The nanobody in this study covered a surface where a helix lies alongside strands in the cell division protein SepF from Candidatus Aenigmatarchaeota archaeon. The patch presented hydrophobic side chains together with glutamines, lysines and a loop glutamate. All structures and binding effects described here were predicted by computation, and none was measured experimentally.

Target sequence: MGIFDVFKGKKSSEDSVEFPEEEKTKERMHIRIESIGGLGDVERVASYVKQGNIILIKVKDLQKNDVGLFQTCLQKMKRLTTQFNWDMVALPEGYVLVTPSFARIERPEE

Starting nanobody: DVQLVESGGGLVQPGGSLRLSCAASESGYFDSMMAWYRQGPGEQRELVAVIYSDGQGSYADSVKGRFTISRDNAKNMVYLLMSNLRPEDTAVYYCNRILDEPWGQGTQVTVSS

Computed backbone of the complex, before any changes:
């Protein structure tokens, strides 16, 4: 008389149940490194920020090649930042950082 | 609040030179790309020159070879050396960080024969 006699209802061929690891309920946030060469690239970068990505934009080549277009691209980015409540800062070395509305950039002023 | 003070403007004859200065009230303000802009009568503000933290500068085509942007991080200063000035360089000149607002009062440069 073993402990196995208690119940015999159904047998499952899946008796080796692995506990499913809980699916991560949080997607990993992405930081993307992008370059812009014109207004079309601004729209592409904006779509990434709308998706919740943090974008580090290399602007040095655009700035060196066409300072006027650089200004136009940054003005468009600034309008989008205001419209969608993003954050944006120019960094040393020819970078611009853009963050979605759930992230703020702490400025390094002292 | 950070205040930017532009200075060094004035009346100059064509072919002359001026050196503009930009001072910030807080240290560390110049860790970003700094720039000089200008706004002529009835015109929109135009980006003229940009300087990186490493001292490298870029220029609008209209001023290449005539203007030099520089910085002195120890003094928290940015400069614009303007040479071979032309009447079309007449404007109010402003400094600012790229993407920053508000603007200072600017400094008037008038090039007139």
């Amino acid at each position: 008389m073993g402990i196995f006699d208690v119940f015999k209802g159904k047998k499952s061929s899946e008796d080796s149940v692995e506990f499913p690891e809980e699916e991560k309920t949080k997607e990993r946030m992405h930081i993307r490194i992008e370059s812009i060469g014109g207004l079309g690239d601004v729209e592409r970068v904006a779509s990434y920020v709308k998706q919740g990505n943090i974008i580090l934009i290399k602007v040095k080549d655009l700035q060196k090649n066409d300072v006027g277009l650089f200004q136009t691209c940054l003005q468009k980015m600034k309008r989008l930042t205001t419209q969608f409540n993003w954050d944006m800062v120019a960094l040393p070395e020819g970078y611009v950082l853009v963050t979605p509305s759930f992230a703020r950039i702490e400025r390094p002023e002292e | 609040d950070v205040q930017l003070v532009e200075s060094g403007g004035g009346l100059v004859q064509p072919g002359g030179s001026l050196r503009l200065s930009c001072a910030a009230s807080e240290s560390g303000y110049f860790d970003s790309m700094m720039a000089w802009y200008r706004q002529g009568p009835g015109e929109q503000r135009e980006l003229v020159a940009v300087i990186y933290s490493d001292g490298q500068g870029s220029y609008a085509d209209s001023v290449k070879g005539r203007f030099t942007i520089s910085r002195d991080n120890a003094k928290n200063m940015v400069y614009l050396l303007m040479s071979n000035l032309r009447p079309e360089d007449t404007a109010v000149y402003y400094c600012n960080r790229i993407l920053d607002e508000p603007w200072g009062q600017g400094t008037q440069v008038t090039v007139s024969s």

Numbering is sequential along each chain and follows no antibody scheme. Each variant was compared with the parent sequence, the best design at that point.

## Variant 1: F30R

Incorporating F30R was predicted to boost affinity, and the swap was carried forward. Neither phenylalanine nor arginine at this CDR1 position made a lasting contact with SepF, and binder Arg97 lost its salt bridge to target Glu109. The contacts did not explain the gain.

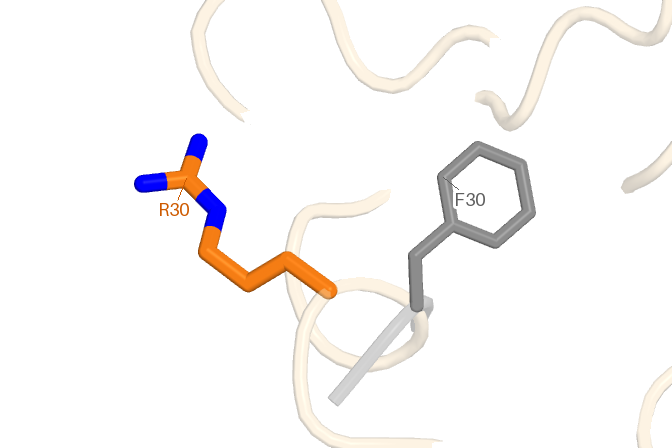
F30R, with the old binder overlaid on the new pose, the old side chain gray and the new one orange; target residues, blue in other close-ups, are too distant to appear. In every panel, a dashed line is a polar contact in that particular model; some don't hold up in repeat predictions, and the text doesn't count them.

## Variant 2: Y52N

Applied to this binder, Y52N was predicted to benefit binding, and it entered the parent sequence. The CDR2 tyrosine had rested against target Lys60, Gln63 and Gly94, with a hydrogen bond to Gln63. Asparagine gave up the packing but kept that bond, and binder Ser58 formed another to Gln63. A compact amide apparently served this polar site better than a bulky ring.

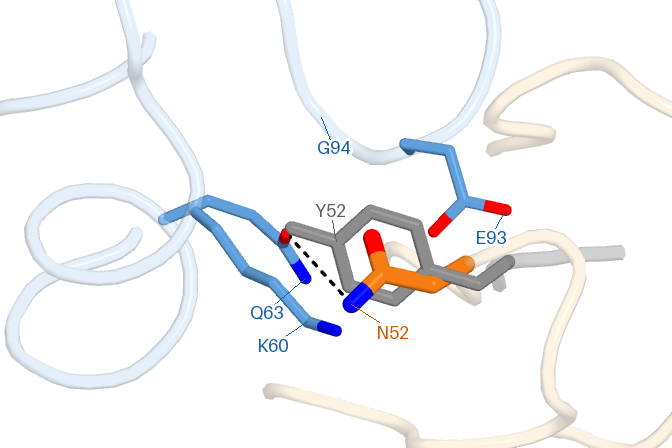
Y52N beside target Lys60, Gln63, Glu93 and Gly94.

## Variant 3: D31Y

With D31Y, the complex was expected to form about as readily as before, so the parent sequence stayed. Aspartate in CDR1 had lain against target Pro92, whereas tyrosine only grazed it, and binder Ser58 lost its hydrogen bond to target Gln63. The larger side chain found no new surface to cover.

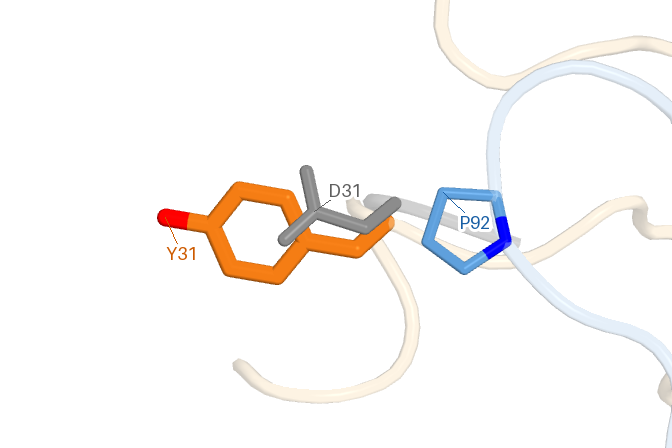
D31Y near target Pro92.

## Variant 4: N52H+E101Q

The complex bearing N52H+E101Q was modelled as looser than that of the parent sequence, and both swaps were dropped. Histidine traded the hydrogen bond to target Gln63 for one to the Gly94 backbone, and leaned on Lys60 and Glu93. In CDR3, neutral glutamine reduced a salt bridge with target Lys78 to a glancing contact. Either lost interaction could have accounted for the decline.

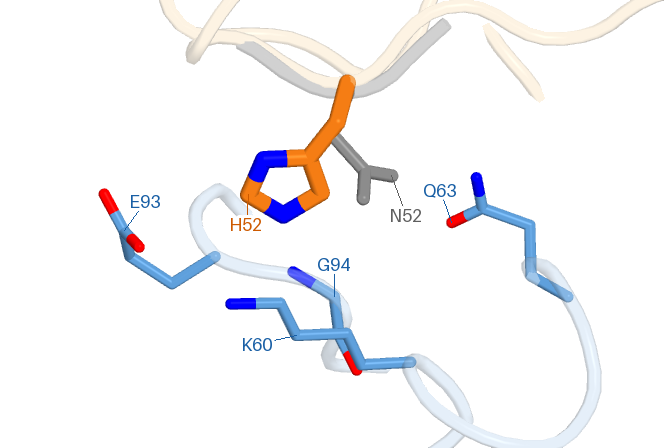
N52H among target Lys60, Gln63, Glu93 and Gly94.

## Variant 5: S53A

Incorporating S53A left predicted affinity essentially unaltered, and the swap was not kept. The CDR2 serine had only brushed target Glu93 in this parent sequence, and alanine made no persistent contact. Binder Ser58 meanwhile settled against target Gln63. The hydroxyl at position 53 seemed dispensable.

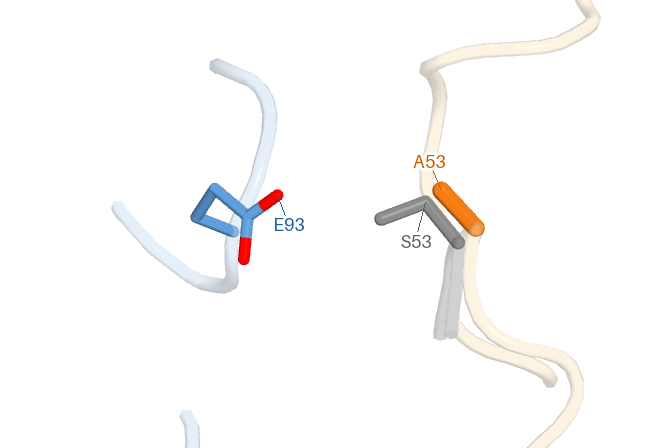
S53A near target Glu93.

## Variant 6: V50A+N52E

Applied together, V50A+N52E were predicted to be strongly detrimental and were discarded. Alanine still touched target Gln63, as valine had, while glutamate lost the hydrogen bond to Gln63 and lay against Lys60 without forming a salt bridge. Binder Met33 shifted from target Gly94 to Gln63 and Phe70. Reduced hydrophobic bulk or the missing amide may have been responsible, but neither swap was tested alone.

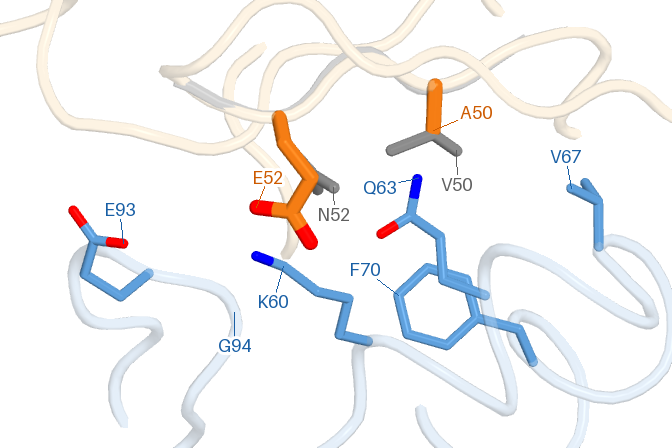
V50A+N52E with target Lys60, Gln63, Val67, Phe70, Glu93 and Gly94.

## Variant 7: D31G+I98Q

After D31G+I98Q, the complex was expected to form far less readily, and the parent sequence stood. Glycine only skimmed target Leu91 and Pro92, loosening aspartate's hold on the proline. In CDR3, Ile98 had packed against target Phe70 and Ala90, whereas glutamine met Leu74 and hydrogen-bonded to Gln71.

The framework contacts changed too: target Gln71 gained a hydrogen bond with binder Tyr37 and lost one with the Arg45 backbone, while binder Leu47 left target Phe70. A polar group in a hydrophobic site plausibly caused this rearrangement, though the glycine may have contributed.

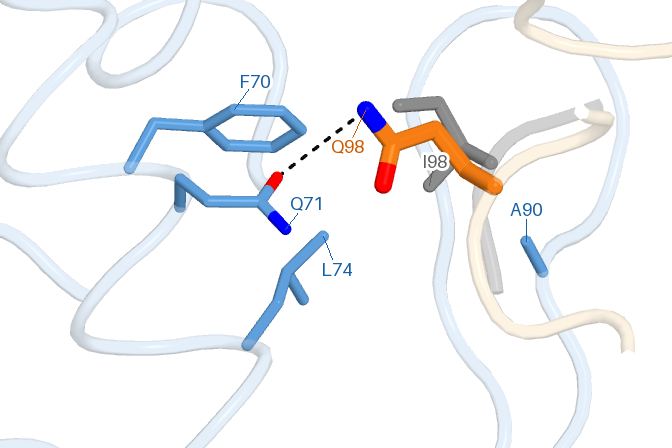
I98Q beside target Phe70, Gln71, Leu74 and Ala90.

## Variant 8: V50H

The complex bearing V50H was predicted to be much looser, so valine was retained. It had sat against target Gln63, but the histidine variant could not be placed reliably on SepF. The ring may have been too large or too polar for the space, although no dependable contacts were available to show this.

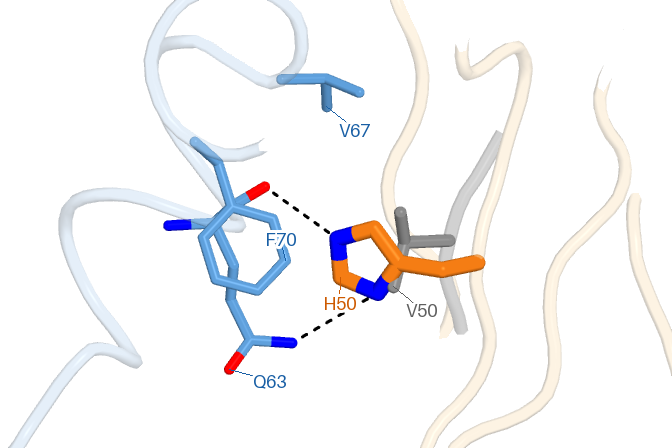
V50H with target Gln63, Val67 and Phe70.

## Variant 9: I98T

Incorporating I98T sharply reduced computed affinity, and the swap was rejected. Threonine lost isoleucine's contacts with target Phe70 and Ala90 and scarcely reached Gln71. The nanobody shifted, its Met33 moving from target Gly94 onto the vacated pair and its Asp31 leaving target Pro92. Binder Tyr37 again replaced the Arg45 backbone as a partner of target Gln71. Since threonine preserves isoleucine's branching, the site appeared to need nonpolar bulk.

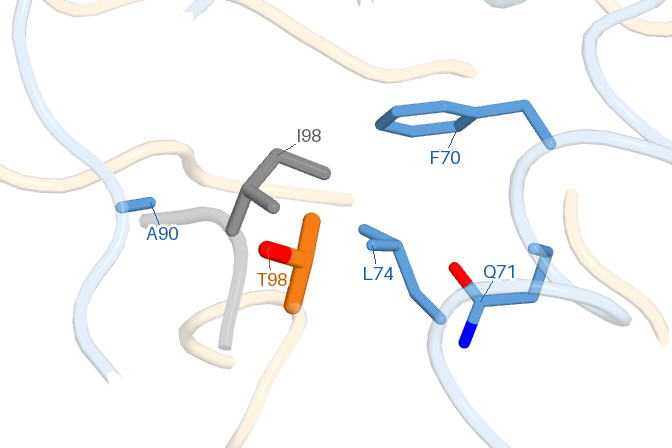
I98T near target Phe70, Gln71, Leu74 and Ala90.

## Variant 10: L99F

In this binder, L99F was predicted to harm binding greatly and was not adopted. The CDR3 leucine had nestled among target Leu74, Met88, Ala90 and Val96, and phenylalanine kept all but Val96. Binder Asp31 lost target Pro92, while binder Ser58 exchanged its hydrogen bond to target Gln63 for simple packing. Both side chains are hydrophobic, which suggested that shape mattered here.

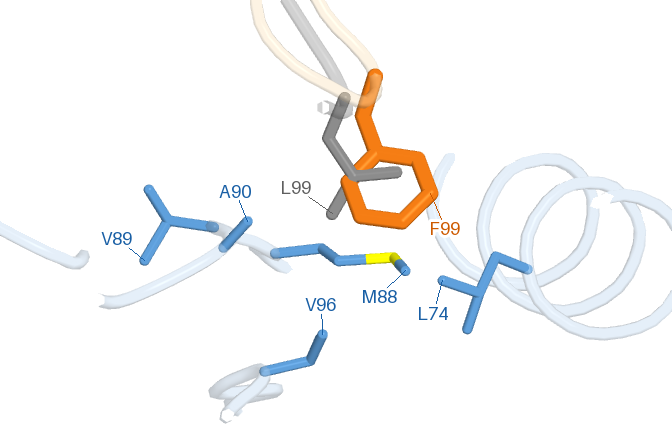
L99F among target Leu74, Met88, Val89, Ala90 and Val96.

## Variant 11: G28T+Q56S

With G28T+Q56S, the complex was expected to form more readily, and both swaps joined the parent sequence. Position 28 in CDR1 had no stable target contact before or after. In CDR2, Gln56 had lightly touched target Lys60 and Lys64, and serine brushed only Lys60.

Elsewhere, binder Asp54 came near the like-charged target Glu93, binder Asp31 left target Pro92, and binder Ser58 went from hydrogen bonding to packing with target Gln63. These changes offered no clear explanation, and neither swap could be credited alone.

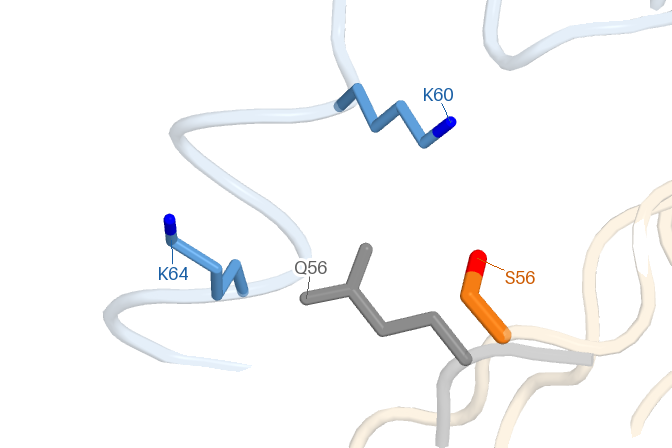
Q56S near target Lys60 and Lys64.

## Variant 12: L99F

The complex bearing L99F, now made in the updated parent sequence, was modelled as far looser, and leucine stayed. This time phenylalanine preserved the contacts with target Leu74, Met88, Ala90 and Val96. However, binder Ile98 lost target Ala90, and binder Ser53 lost a hydrogen bond to target Glu93. In both backgrounds, the ring seemed to fit only at the expense of other contacts.

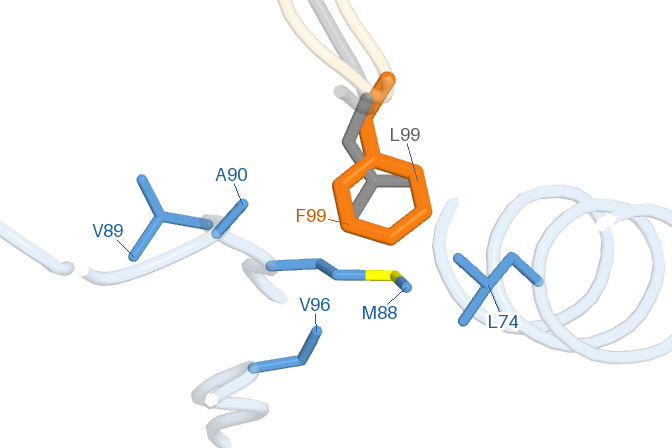
L99F in the updated parent sequence, with target Leu74, Met88, Val89, Ala90 and Val96.

## Variant 13: S58Y

Incorporating S58Y was predicted to lower affinity severely, and the swap was set aside. The small CDR2 serine had fitted against target Gln63, while the tyrosine variant yielded no trustworthy binding geometry. Crowding against the target helix was a possible cause, but remained an inference.

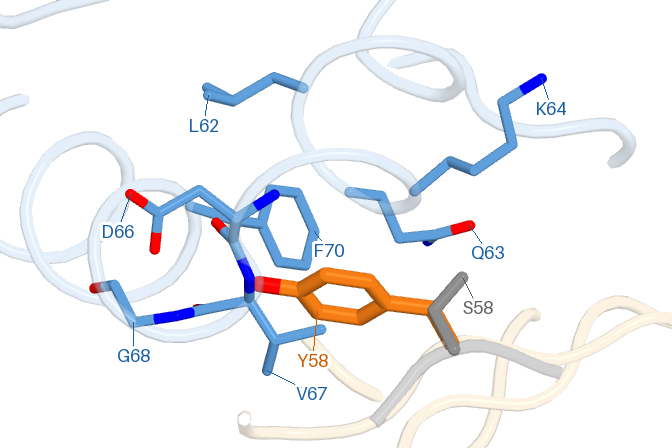
S58Y overlaid on the earlier design's pose, with target residues including Gln63, Lys64 and Val67.

## Variant 14: S53K

Applied to this binder, S53K was predicted to be roughly neutral, leaving the parent sequence unchanged. Serine had hydrogen-bonded to target Glu93 in this background, and lysine made only marginal contact despite its complementary charge. As with alanine, the position appeared to contribute little.

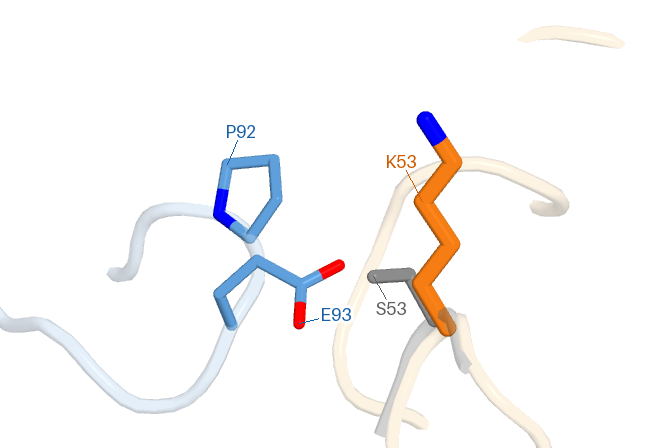
S53K beside target Pro92 and Glu93.

## Variant 15: D54K

After D54K, the complex was expected to form less readily, so aspartate remained. This CDR2 residue had formed a salt bridge with target Lys60 while lying near the like charge of Glu93. Lysine bridged to Glu93 instead. At target Gln63, binder Asn52 lost its hydrogen bond and binder Ser58 switched from packing to hydrogen bonding. The new ion pair apparently did not repay the lost interactions.

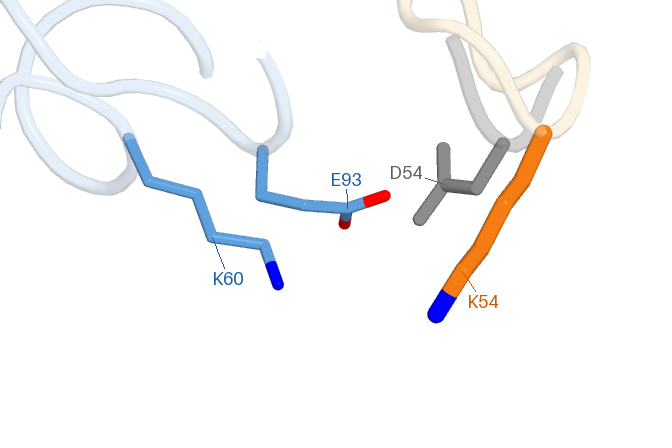
D54K with target Lys60 and Glu93.

## Variant 16: N52Y

The complex bearing N52Y was computed to be much looser, and asparagine was kept. The restored tyrosine also hydrogen-bonded to target Gln63 and added packing against Lys60, Gln63 and Glu93, but binder Val50 and Ser58 both lost their contact with Gln63. The ring probably displaced its neighbours, in keeping with the earlier preference for asparagine.

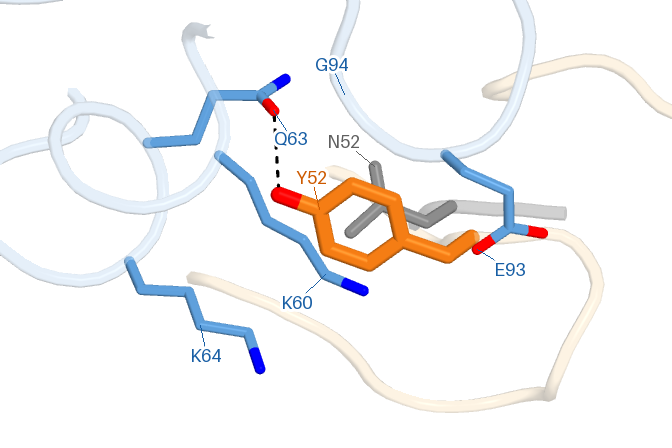
N52Y among target Lys60, Gln63, Lys64, Glu93 and Gly94.

## The resulting design and the preferences of SepF

The best design was variant 11, carrying F30R+Y52N+G28T+Q56S. It was predicted to bind far better than the starting nanobody, with a confidently modelled interface.

Final nanobody: DVQLVESGGGLVQPGGSLRLSCAASESTYRDSMMAWYRQGPGEQRELVAVINSDGSGSYADSVKGRFTISRDNAKNMVYLLMSNLRPEDTAVYYCNRILDEPWGQGTQVTVSS

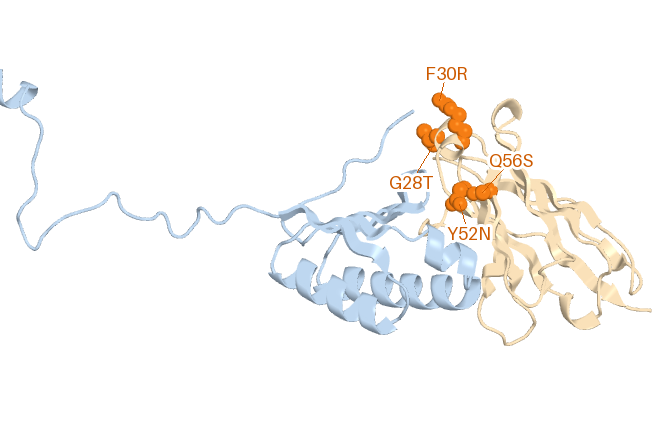
The whole final complex, with SepF pale blue, the nanobody pale orange and side chains that differ from the start as orange spheres.

The predictions favored branched aliphatic side chains in CDR3: Ile98 against target Ala90, and Leu99 among target Leu74, Met88, Ala90 and Val96. Binder Met33 and Leu47 extended this hydrophobic cover, and the backbones of Arg45 and Leu47 held target Gln71, although these positions were never varied.

Around target Gln63, the models preferred compact binder residues: nonpolar Val50, hydrogen-bonding Asn52 and small Ser58. Acidic Asp54 and Glu101 paired with target Lys60 and Lys78 respectively, though the value of Glu101 was never isolated. Binder positions 31 and 53 tolerated the single swaps tried, while Arg30 and the Thr28 and Ser56 pair helped for reasons the contacts did not reveal.

On this computed evidence, the changes to avoid in the binder were aromatic rings at positions 50, 52, 58 and 99, polar side chains at 98, and charge reversal at 54.